A phenylalanine in a loop of the target, a rhodanese domain-containing protein, lay at the heart of this site, among small aliphatic residues and a rim of acidic side chains. The binder was a 76-residue minibinder. All structures and binding outcomes here were computed, and none was tested by experiment.

Target sequence: MSHVLSTGLASPMDASAFFEAQLRFRTDPADLAADLLEKEERIVVIDTRSAQHYRLGHIPGAVSFPHGSMNQATTATLARDKVYVCYCDGIGCNGSTQGAYKLAALGFQVKELIGGLHWWRQDGFAVALGEDAGVLLEGGMTCGY

Starting binder: RREGFESEEDYLVYLVKPKFIRRMRRRYGSDLDVSDDEAREFIAAGREKRSSDESDEQFAARVFLELLIAWKRRNQ

Co-folded model of the target and the binder:
Amino acid sequence: MSHVLSTGLASPMDASAFFEAQLRFRTDPADLAADLLEKEERIVVIDTRSAQHYRLGHIPGAVSFPHGSMNQATTATLARDKVYVCYCDGIGCNGSTQGAYKLAALGFQVKELIGGLHWWRQDGFAVALGEDAGVLLEGGMTCGY
Amino acid sequence: RREGFESEEDYLVYLVKPKFIRRMRRRYGSDLDVSDDEAREFIAAGREKRSSDESDEQFAARVFLELLIAWKRRNQ
């Protein structure tokens, strides 16, 4: 018995559709950082972690919106013409997948940040602290103001 | 740290190029790199805007982003 095959297989057609869709709904830290640096207004970065984790370090400009808090009422004021880029800590944290799923189920446009805050830090990009969202500046400074 | 490098510029090239290579591998499965000369050009341009509070790692990340943006414009 194969351990890899014990969970079954999708048809080639279903597998192709699944993996093609993944190419469309994910983004990476460098592309996000470039958009933030260029002040792309159609993108909203969502930190799907707890408020405590947000305060300890978050992507500059990110909105704190824990995925456990997402429902029809709490999302009522979100603009429908934005793309919400959801992130969590990285590998082993499914909070961004849950957040993106919930927002998409409510009709919002979403992407998920591959590698989350872990890859963001590994690429050397600045992190903001505390309650203030901050701004990713050309000088690389974290914004605590 | 800069220990073992003949110049600050050489150290900054050392910090910048792996970021570009890693991004190309992650996104495209490619070993595509930038030349040392191109990295030095962007480092020089980036220095004009560099604040005293920007660490070498933060600066290298910003230079990497400028390289990536330029590369994307050439290859669209």
């Amino acid at each position: 018995m194969s351990h890899v095959l014990s969970t079954g297989l999708a048809s080639p057609m279903d597998a192709s559709a699944f993996f093609e869709a993944q190419l469309r709904f994910r983004t990476d830290p460098a592309d996000l950082a470039a958009d933030l640096l260029e002040k792309e207004e159609r993108i909203v970065v969502i930190d799907t972690r707890s408020a405590q984790h947000y305060r300890l370090g978050h992507i500059p400009g990110a909105v704190s919106f824990p995925h456990g808090s997402m429902n029809q009422a709490t999302t009522a004021t979100l603009a429908r013409d934005k793309v919400y880029v959801c992130y969590c800590d990285g590998i082993g944290c499914n909070g961004s997948t849950q957040g993106a799923y919930k927002l998409a189920a409510l009709g919002f446009q979403v992407k998920e940040l591959i590698g989350g805050l872990h890859w963001w830090r590994q690429d050397g990009f600045a992190v903001a602290l505390g309650e203030d969202a901050g701004v990713l500046l050309e000088g690389g400074m974290t914004c605590g103001y | 740290r800069r220990e073992g490098f003949e110049s600050e510029e050489d150290y900054l090239v050392y910090l910048v190029k792996p970021k570009f290579i890693r991004r190309m591998r992650r996104r495209y499965g490619s070993d595509l790199d930038v030349s040392d000369d191109e990295a030095r050009e962007f480092i020089a341009a980036g220095r004009e805007k560099r604040s005293s509070d920007e660490s070498d790692e933060q600066f290298a990340a910003r230079v990497f982003l400028e390289l990536l943006i330029a590369w994307k414009r050439r290859n669209q």

At the start, binder helix 3 laid A61, F64, L65 and I69 across target A30, A33, A34, L37, G124 and F125. Binder R22, R23, R26, K49, K72 and R73 formed salt bridges with the rim at target D28, D31, E38, D123 and E138. A script chose the binder mutations, and each variant was built on and compared with the incumbent, the best design up to that point.

## Variant 1: A61P/L68A

A61P/L68A ranked far lower than the start. In binder helix 3, A61 had rested against target G124 and F125, while L68 grazed target A30 and D31. The variant could not be placed reliably. Proline may have distorted the helix, though its effect could not be separated from shortening the leucine.

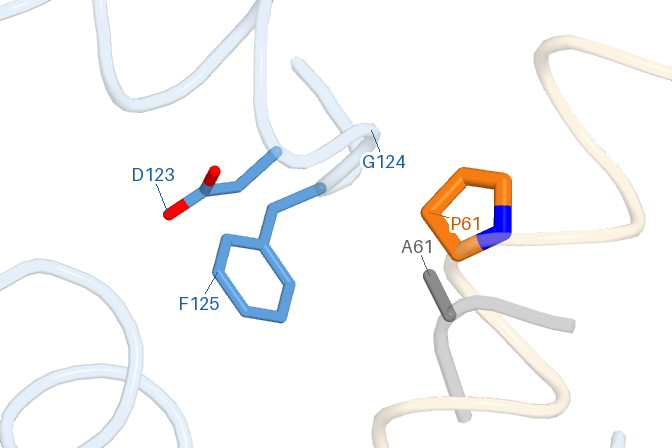
A61P beside target D123, G124 and F125, with the old side chain gray, the new one orange and target residues blue. Dashes in these pictures mark polar contacts in a single prediction; the description keeps to bonds found in a majority of the models.

## Variant 2: R27W

The predicted effect of R27W was negative. The arginine, in binder helix 1, had only brushed target D28 and D31, and with tryptophan the binding mode became uncertain. Even a loosely placed positive charge may have helped beside these acids.

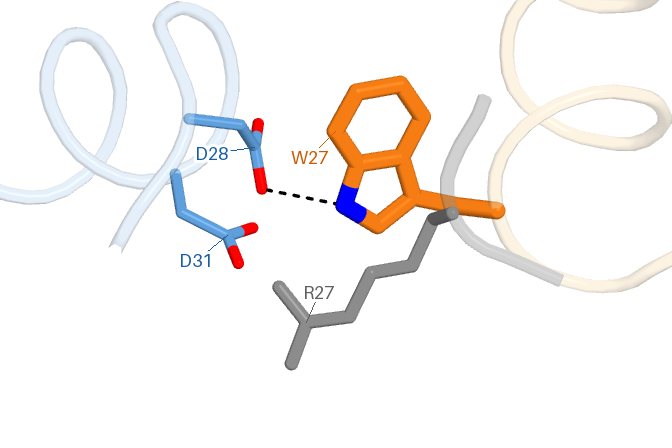
R27W near target D28 and D31.

## Variant 3: S51R/A61L

With S51R/A61L, predicted affinity rose, and the pair became the incumbent. Binder L61 kept alanine's contacts with target G124 and F125 and also reached L137. In the binder loop, R51 skimmed target L137 and E138, where serine had skimmed G139.

Added hydrophobic contact was a plausible cause, although neither mutation was tested alone. The gain came despite binder K19 losing its hydrogen bond to the target D123 backbone, and binder R23 and F64 losing contact with target D28 and F125, respectively.

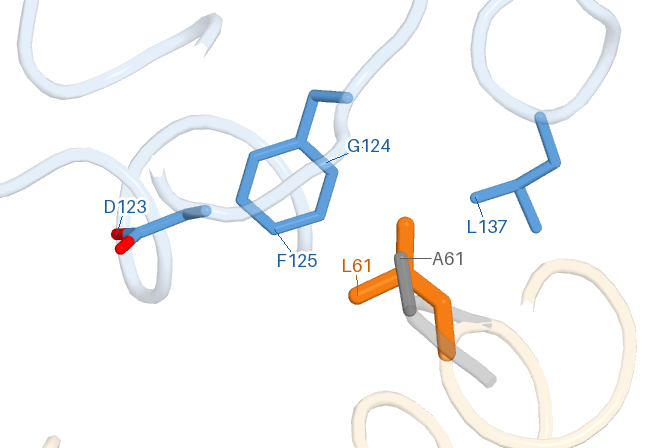
A61L with target D123, G124, F125 and L137.

## Variant 4: S52P

S52P ranked about level with the incumbent and was not kept. Neither serine nor proline engaged the target consistently, and this binder loop position seemed to tolerate the stiffer backbone.

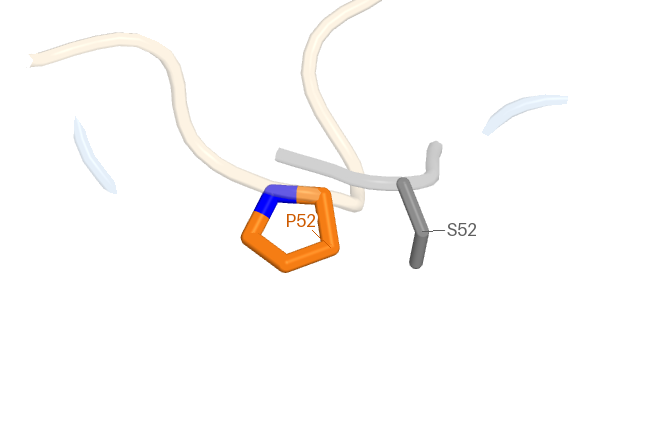
S52P, with no target residue near enough to show.

## Variant 5: Q58Y/L65W

Q58Y/L65W was predicted to destabilize the complex severely. In binder helix 3, Q58 had lightly touched target L137, E138 and G139, and L65 had nestled among target A33, L37, F125 and L137. No dependable arrangement emerged. Tryptophan may have been too large for that space, though the tyrosine could also have contributed.

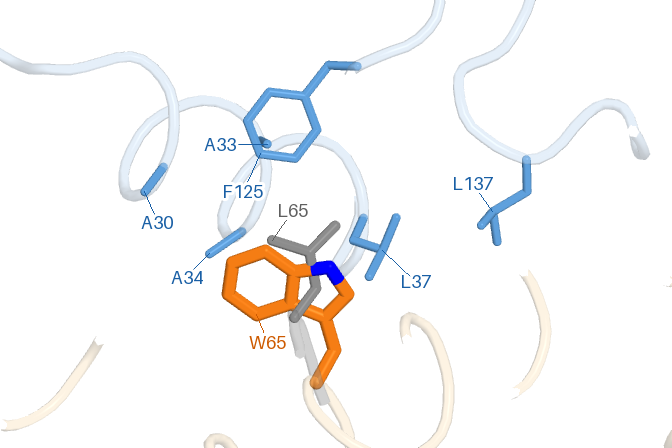
L65W among target A30, A33, A34, L37, F125 and L137.

## Variant 6: P18A/L61F

P18A/L61F ranked much worse. Binder P18, in helix 1, had no lasting contact with the target, whereas L61 had fitted against target G124, F125 and L137. The variant's placement was unresolved. A rigid ring might have crowded that patch, or removing proline might have reshaped helix 1.

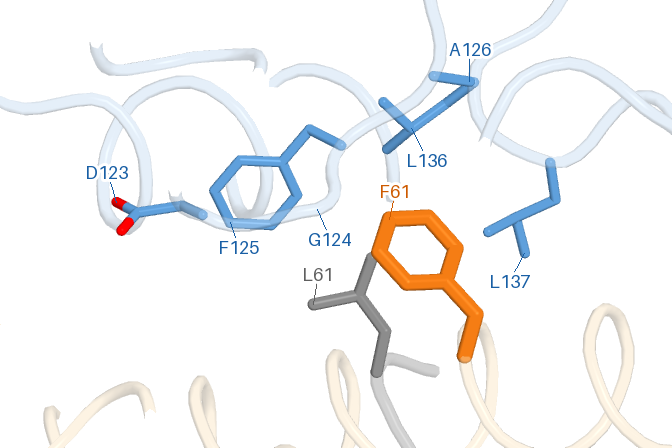
L61F with target D123, G124, F125, A126, L136 and L137.

## Variant 7: R26Y/F64N

Predicted affinity fell sharply with R26Y/F64N. Binder R26, in helix 1, had leaned on target W119, hydrogen-bonded to Q122 and formed a salt bridge with D123. Binder F64, in helix 3, had covered target A30. The model gave no trustworthy complex, perhaps because the pair both removed a complementary charge and put a polar amide over a nonpolar spot.

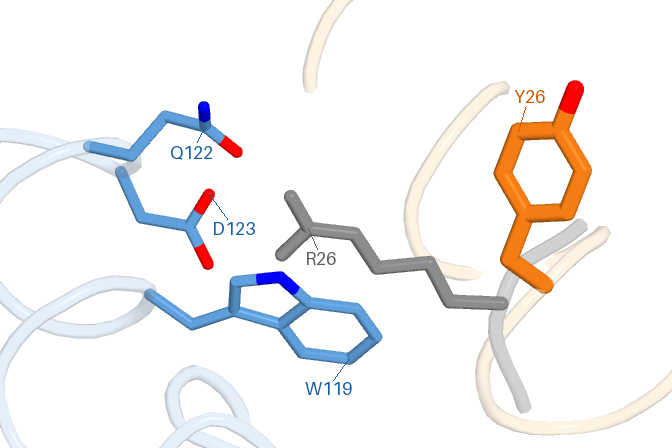
R26Y laid onto the incumbent's pose, beside target W119, Q122 and D123.

## Variant 8: D53G

D53G ranked lower. Neither residue at this binder loop position held on to the target, yet binder R26 lost its hydrogen bond to target Q122. Glycine may have loosened the loop, but local contacts did not explain the result.

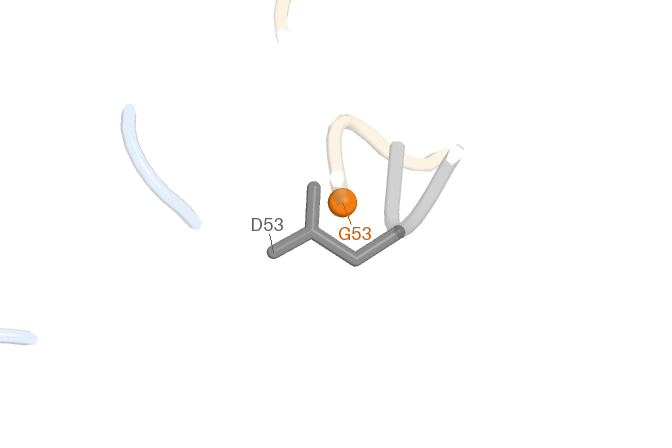
D53G, with no target residue within drawing range.

## Variant 9: R27Y/I69H

R27Y/I69H had a strongly negative predicted effect. In the incumbent, binder R27 formed salt bridges with target D28 and D31 and a hydrogen bond to the backbone of the target's own R26. Binder I69, in helix 3, lay against target A34 and E38. The variant found no convincing position. Losing arginine's charge could have hurt, as with R27W, but so could the more polar histidine.

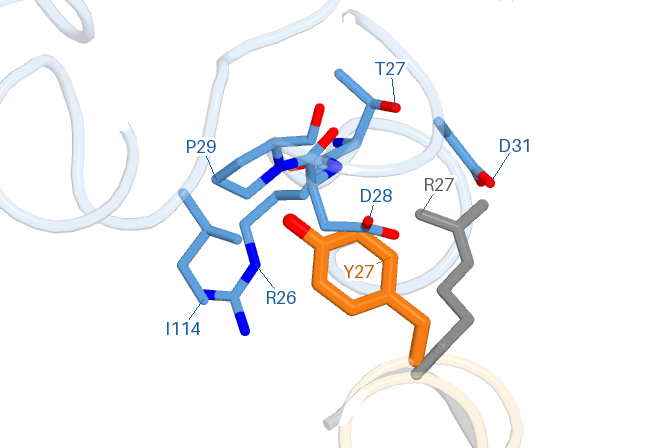
R27Y laid onto the incumbent's pose, near target R26, T27, D28, P29, D31 and I114.

## Variant 10: G4D

G4D was predicted to destabilize the complex. This loop position near the binder's N-terminus made no persistent target contact before or after. Elsewhere, binder R22 lost its salt bridge with target D123, and binder R26 its hydrogen bond to target Q122. The effect appeared indirect, and its route was unclear.

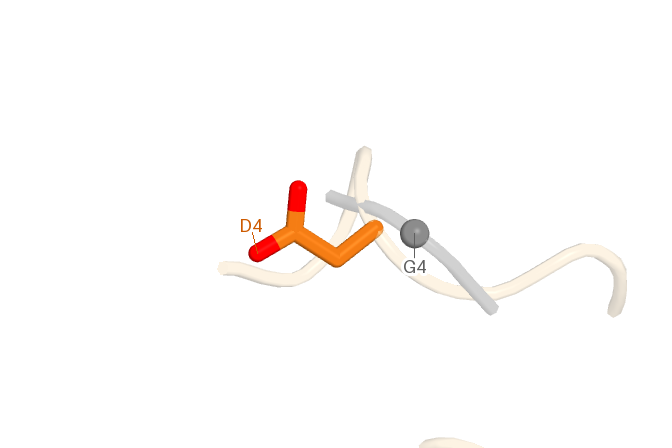
G4D, with the old binder laid onto the new pose and no target residue close enough to draw.

## Variant 11: L61Y/I69V

L61Y/I69V ranked far below the incumbent. Binder L61 had contacted target G124, F125 and L137, and binder I69 had met target A34 and E38. The new contacts could not be established. A second aromatic at 61 strengthened the suspicion of limited room, although valine's shorter reach might also have mattered.

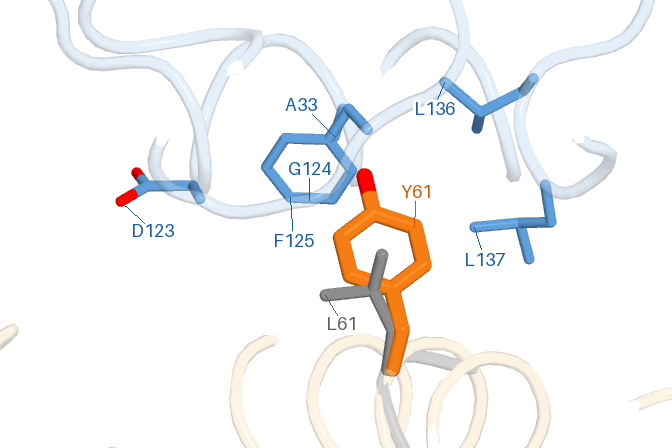
L61Y laid onto the incumbent's pose, with target A33, D123, G124, F125, L136 and L137.

## Variant 12: R23Y

R23Y was predicted to stabilize the complex and was carried forward. The arginine in binder helix 1 had formed salt bridges with target D28 and D31 and touched A30. Tyrosine lay against all of them and hydrogen-bonded to D31. Binder R22 also gained a hydrogen bond to the target Q122 backbone, while binder R27 lost its salt bridge with target D28.

As a single mutation, this showed that a position facing acids did not always need a charge. The ring probably covered the surface better while its hydroxyl still supplied a polar partner.

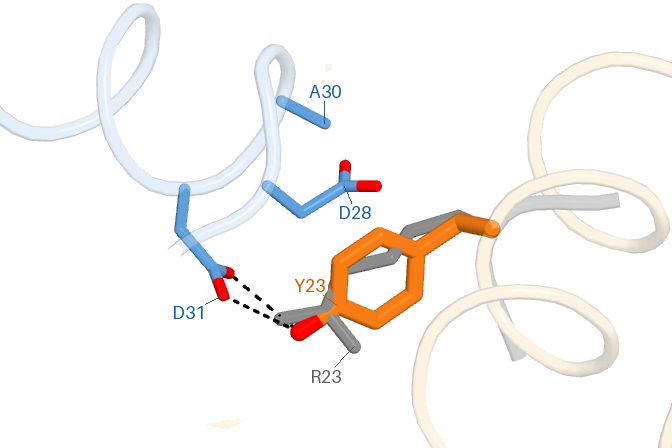
R23Y against target D28, A30 and D31.

## Variant 13: E54Q/E66V

The predicted effect of E54Q/E66V was positive, making it the new incumbent. In the binder loop, E54 had no stable target contact by this stage, and Q54 just reached target E138. Position 66, in binder helix 3, grazed target L37 as either residue.

The larger changes were nearby. Binder Q58 gained a hydrogen bond to the target G124 backbone and settled against E138, while binder L65 traded target L137 for A30. Binder R22 lost its bond to target Q122. Removing negative charge may have eased repulsion from the acidic site, but the credit could not be divided.

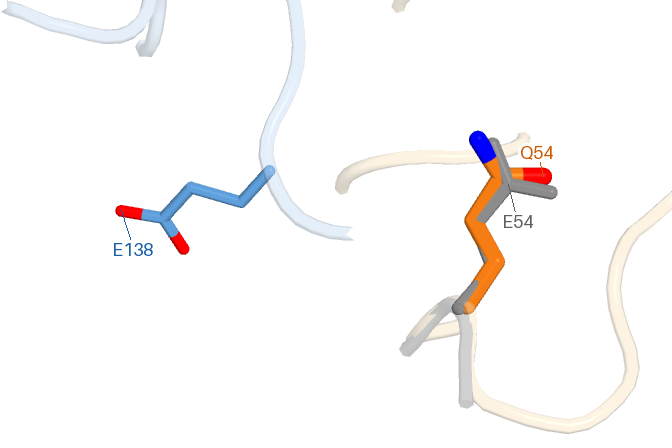
E54Q near target E138.

## Variant 14: R22Q/Y23N

R22Q/Y23N ranked far worse. In binder helix 1, R22 had paired with target D123, and Y23 had covered target D28, A30 and D31, hydrogen-bonding to the last. No reliable complex was obtained. Amides can form hydrogen bonds, but presumably could not replace the charge and the ring together.

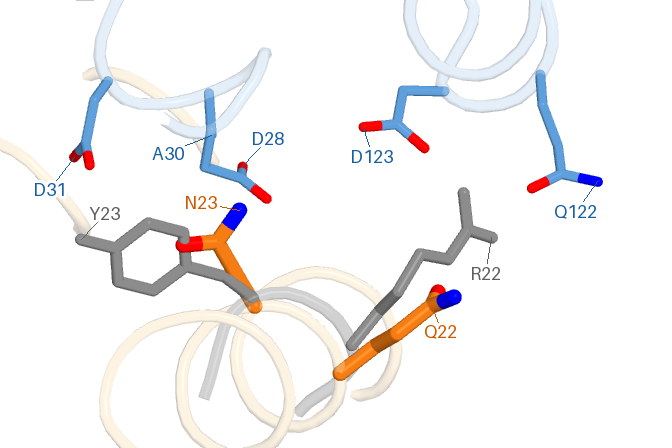
R22Q and Y23N laid onto the incumbent's pose, with target D28, A30, D31, Q122 and D123.

## Variant 15: R26K/R62G

R26K/R62G brought a steep fall in predicted affinity. Binder R26 had rested on target W119 and paired with D123, whereas lysine only brushed D123. In binder helix 3, R62 had lain against target L137, which glycine scarcely reached. The binder shifted, with Y23 leaving target D28, and L65 and L68 leaving target A30.

Lysine kept the charge but lacked arginine's flat guanidinium group, which may have suited the tryptophan and aspartate together. Glycine could also have weakened the helix.

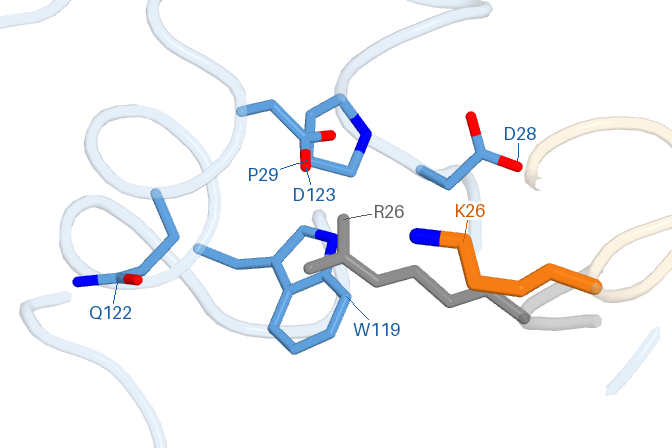
R26K with target D28, P29, W119, Q122 and D123.

## Variant 16: R51E/K72L

R51E/K72L was predicted to destabilize the complex greatly. In the binder loop, R51 had touched target G140, and K72, in binder helix 3, had formed a salt bridge with target D31. The variant's docking was uncertain. Both mutations made the binder more negative, a likely disadvantage against this rim.

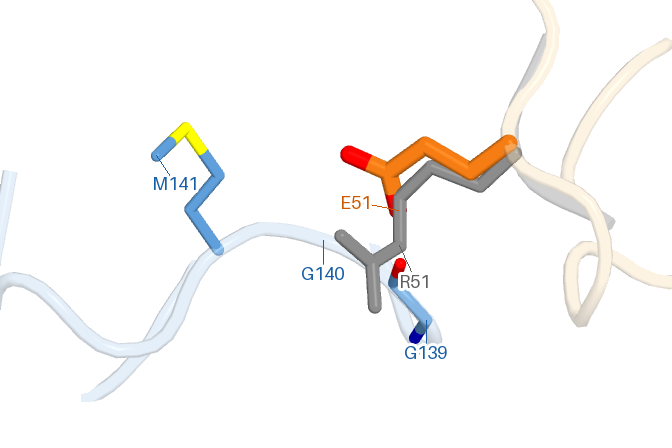
R51E laid onto the incumbent's pose, near target G139, G140 and M141.

## Variant 17: L61F/L68A

L61F/L68A ranked much lower. Binder L61 had sat against target G124, F125 and L137, and binder L68 now rested on target A30. The model could not settle on a placement. Each mutation had appeared in an earlier losing pair, so crowding at 61 and lost coverage at 68 both remained possible.

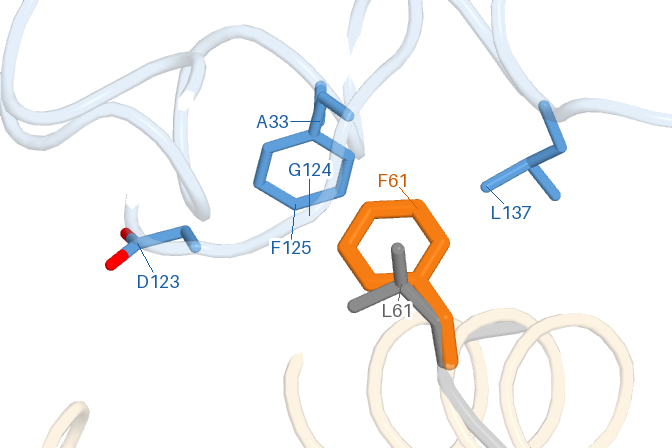
L61F laid onto the incumbent's pose, with target A33, D123, G124, F125 and L137.

## Variant 18: R27L/Q58L

The predicted effect of R27L/Q58L was heavily negative. Binder R27 gave up its salt bridge with target D31, and leucine touched target D28 instead. Binder Q58 had hydrogen-bonded to the backbone of target G124 and E138, whereas L58 merely skimmed target G124, L137 and G139.

Binder R51 gained a salt bridge with target E138 and binder L65 regained target L137, but binder Y23 and L68 lost target D28 and A30, respectively. Nonpolar side chains seemed poor substitutes where the partners were carboxylates and backbone groups.

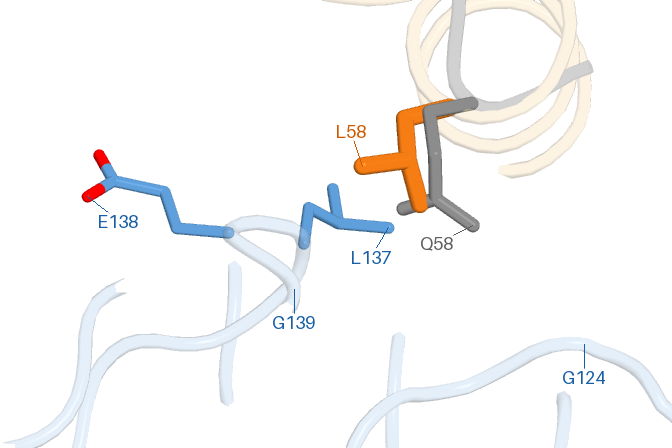
Q58L with target G124, L137, E138 and G139.

## Variant 19: Q58V/I69H

Predicted affinity dropped a long way with Q58V/I69H, and no credible binding mode remained. Valine could not reproduce the hydrogen bonds from binder Q58 to the backbone of target G124 and E138. Histidine may also have fitted poorly where binder I69 had met target A34 and E38.

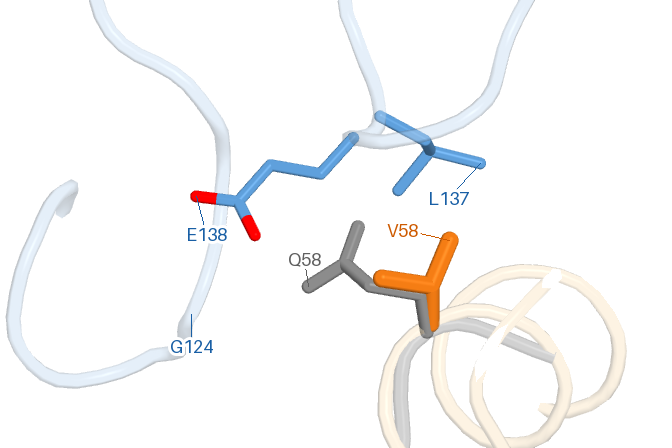
Q58V laid onto the incumbent's pose, near target G124, L137 and E138.

## The final design

Variant 13 was the overall best, carrying R23Y/S51R/E54Q/A61L/E66V. It ranked far higher than the start, and its interface was predicted with confidence.

Final binder: RREGFESEEDYLVYLVKPKFIRYMRRRYGSDLDVSDDEAREFIAAGREKRRSDQSDEQFALRVFLVLLIAWKRRNQ

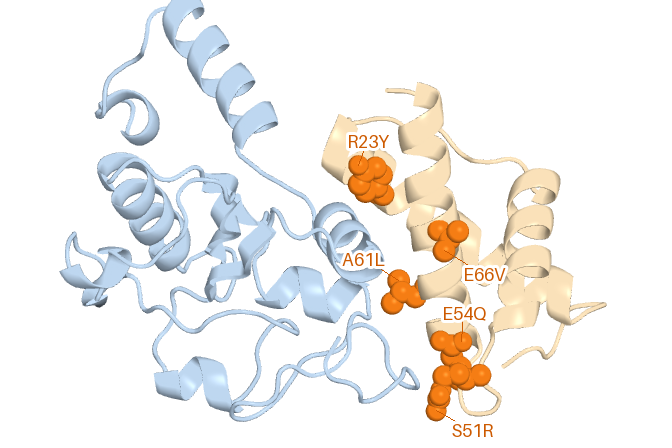
The final complex, with the target pale blue, the binder pale orange and side chains that differ from the start as orange spheres.

## What the target wanted

The predictions favored a hydrophobic face on binder helix 3: L61 against target G124, F125 and L137; L65 against target A30, A33, L37 and F125; F64 and L68 over target A30; and I69 beside target A34 and E38. Binder Q58 supplied an amide for the target backbone at G124 and E138.

At the rim, they favored positive side chains, with binder R22 and R26 at target D123, R27 and K72 at target D31, and R73 at target E38. Binder R26, R51 and R62 also lay against target W119, G140 and L137, respectively. Position 23 was the exception, where tyrosine outranked arginine by itself, apparently by combining surface coverage with a hydrogen bond.

The predictions argued against aromatics at binder 61 or 65, proline at 61, uncharged residues at 27, replacing R26, Q58 or I69, and making the binder more negative. Most of these warnings rested on paired mutations, so individual blame remained uncertain. Even positions away from the interface called for care, since G4D and D53G each lowered predicted affinity alone.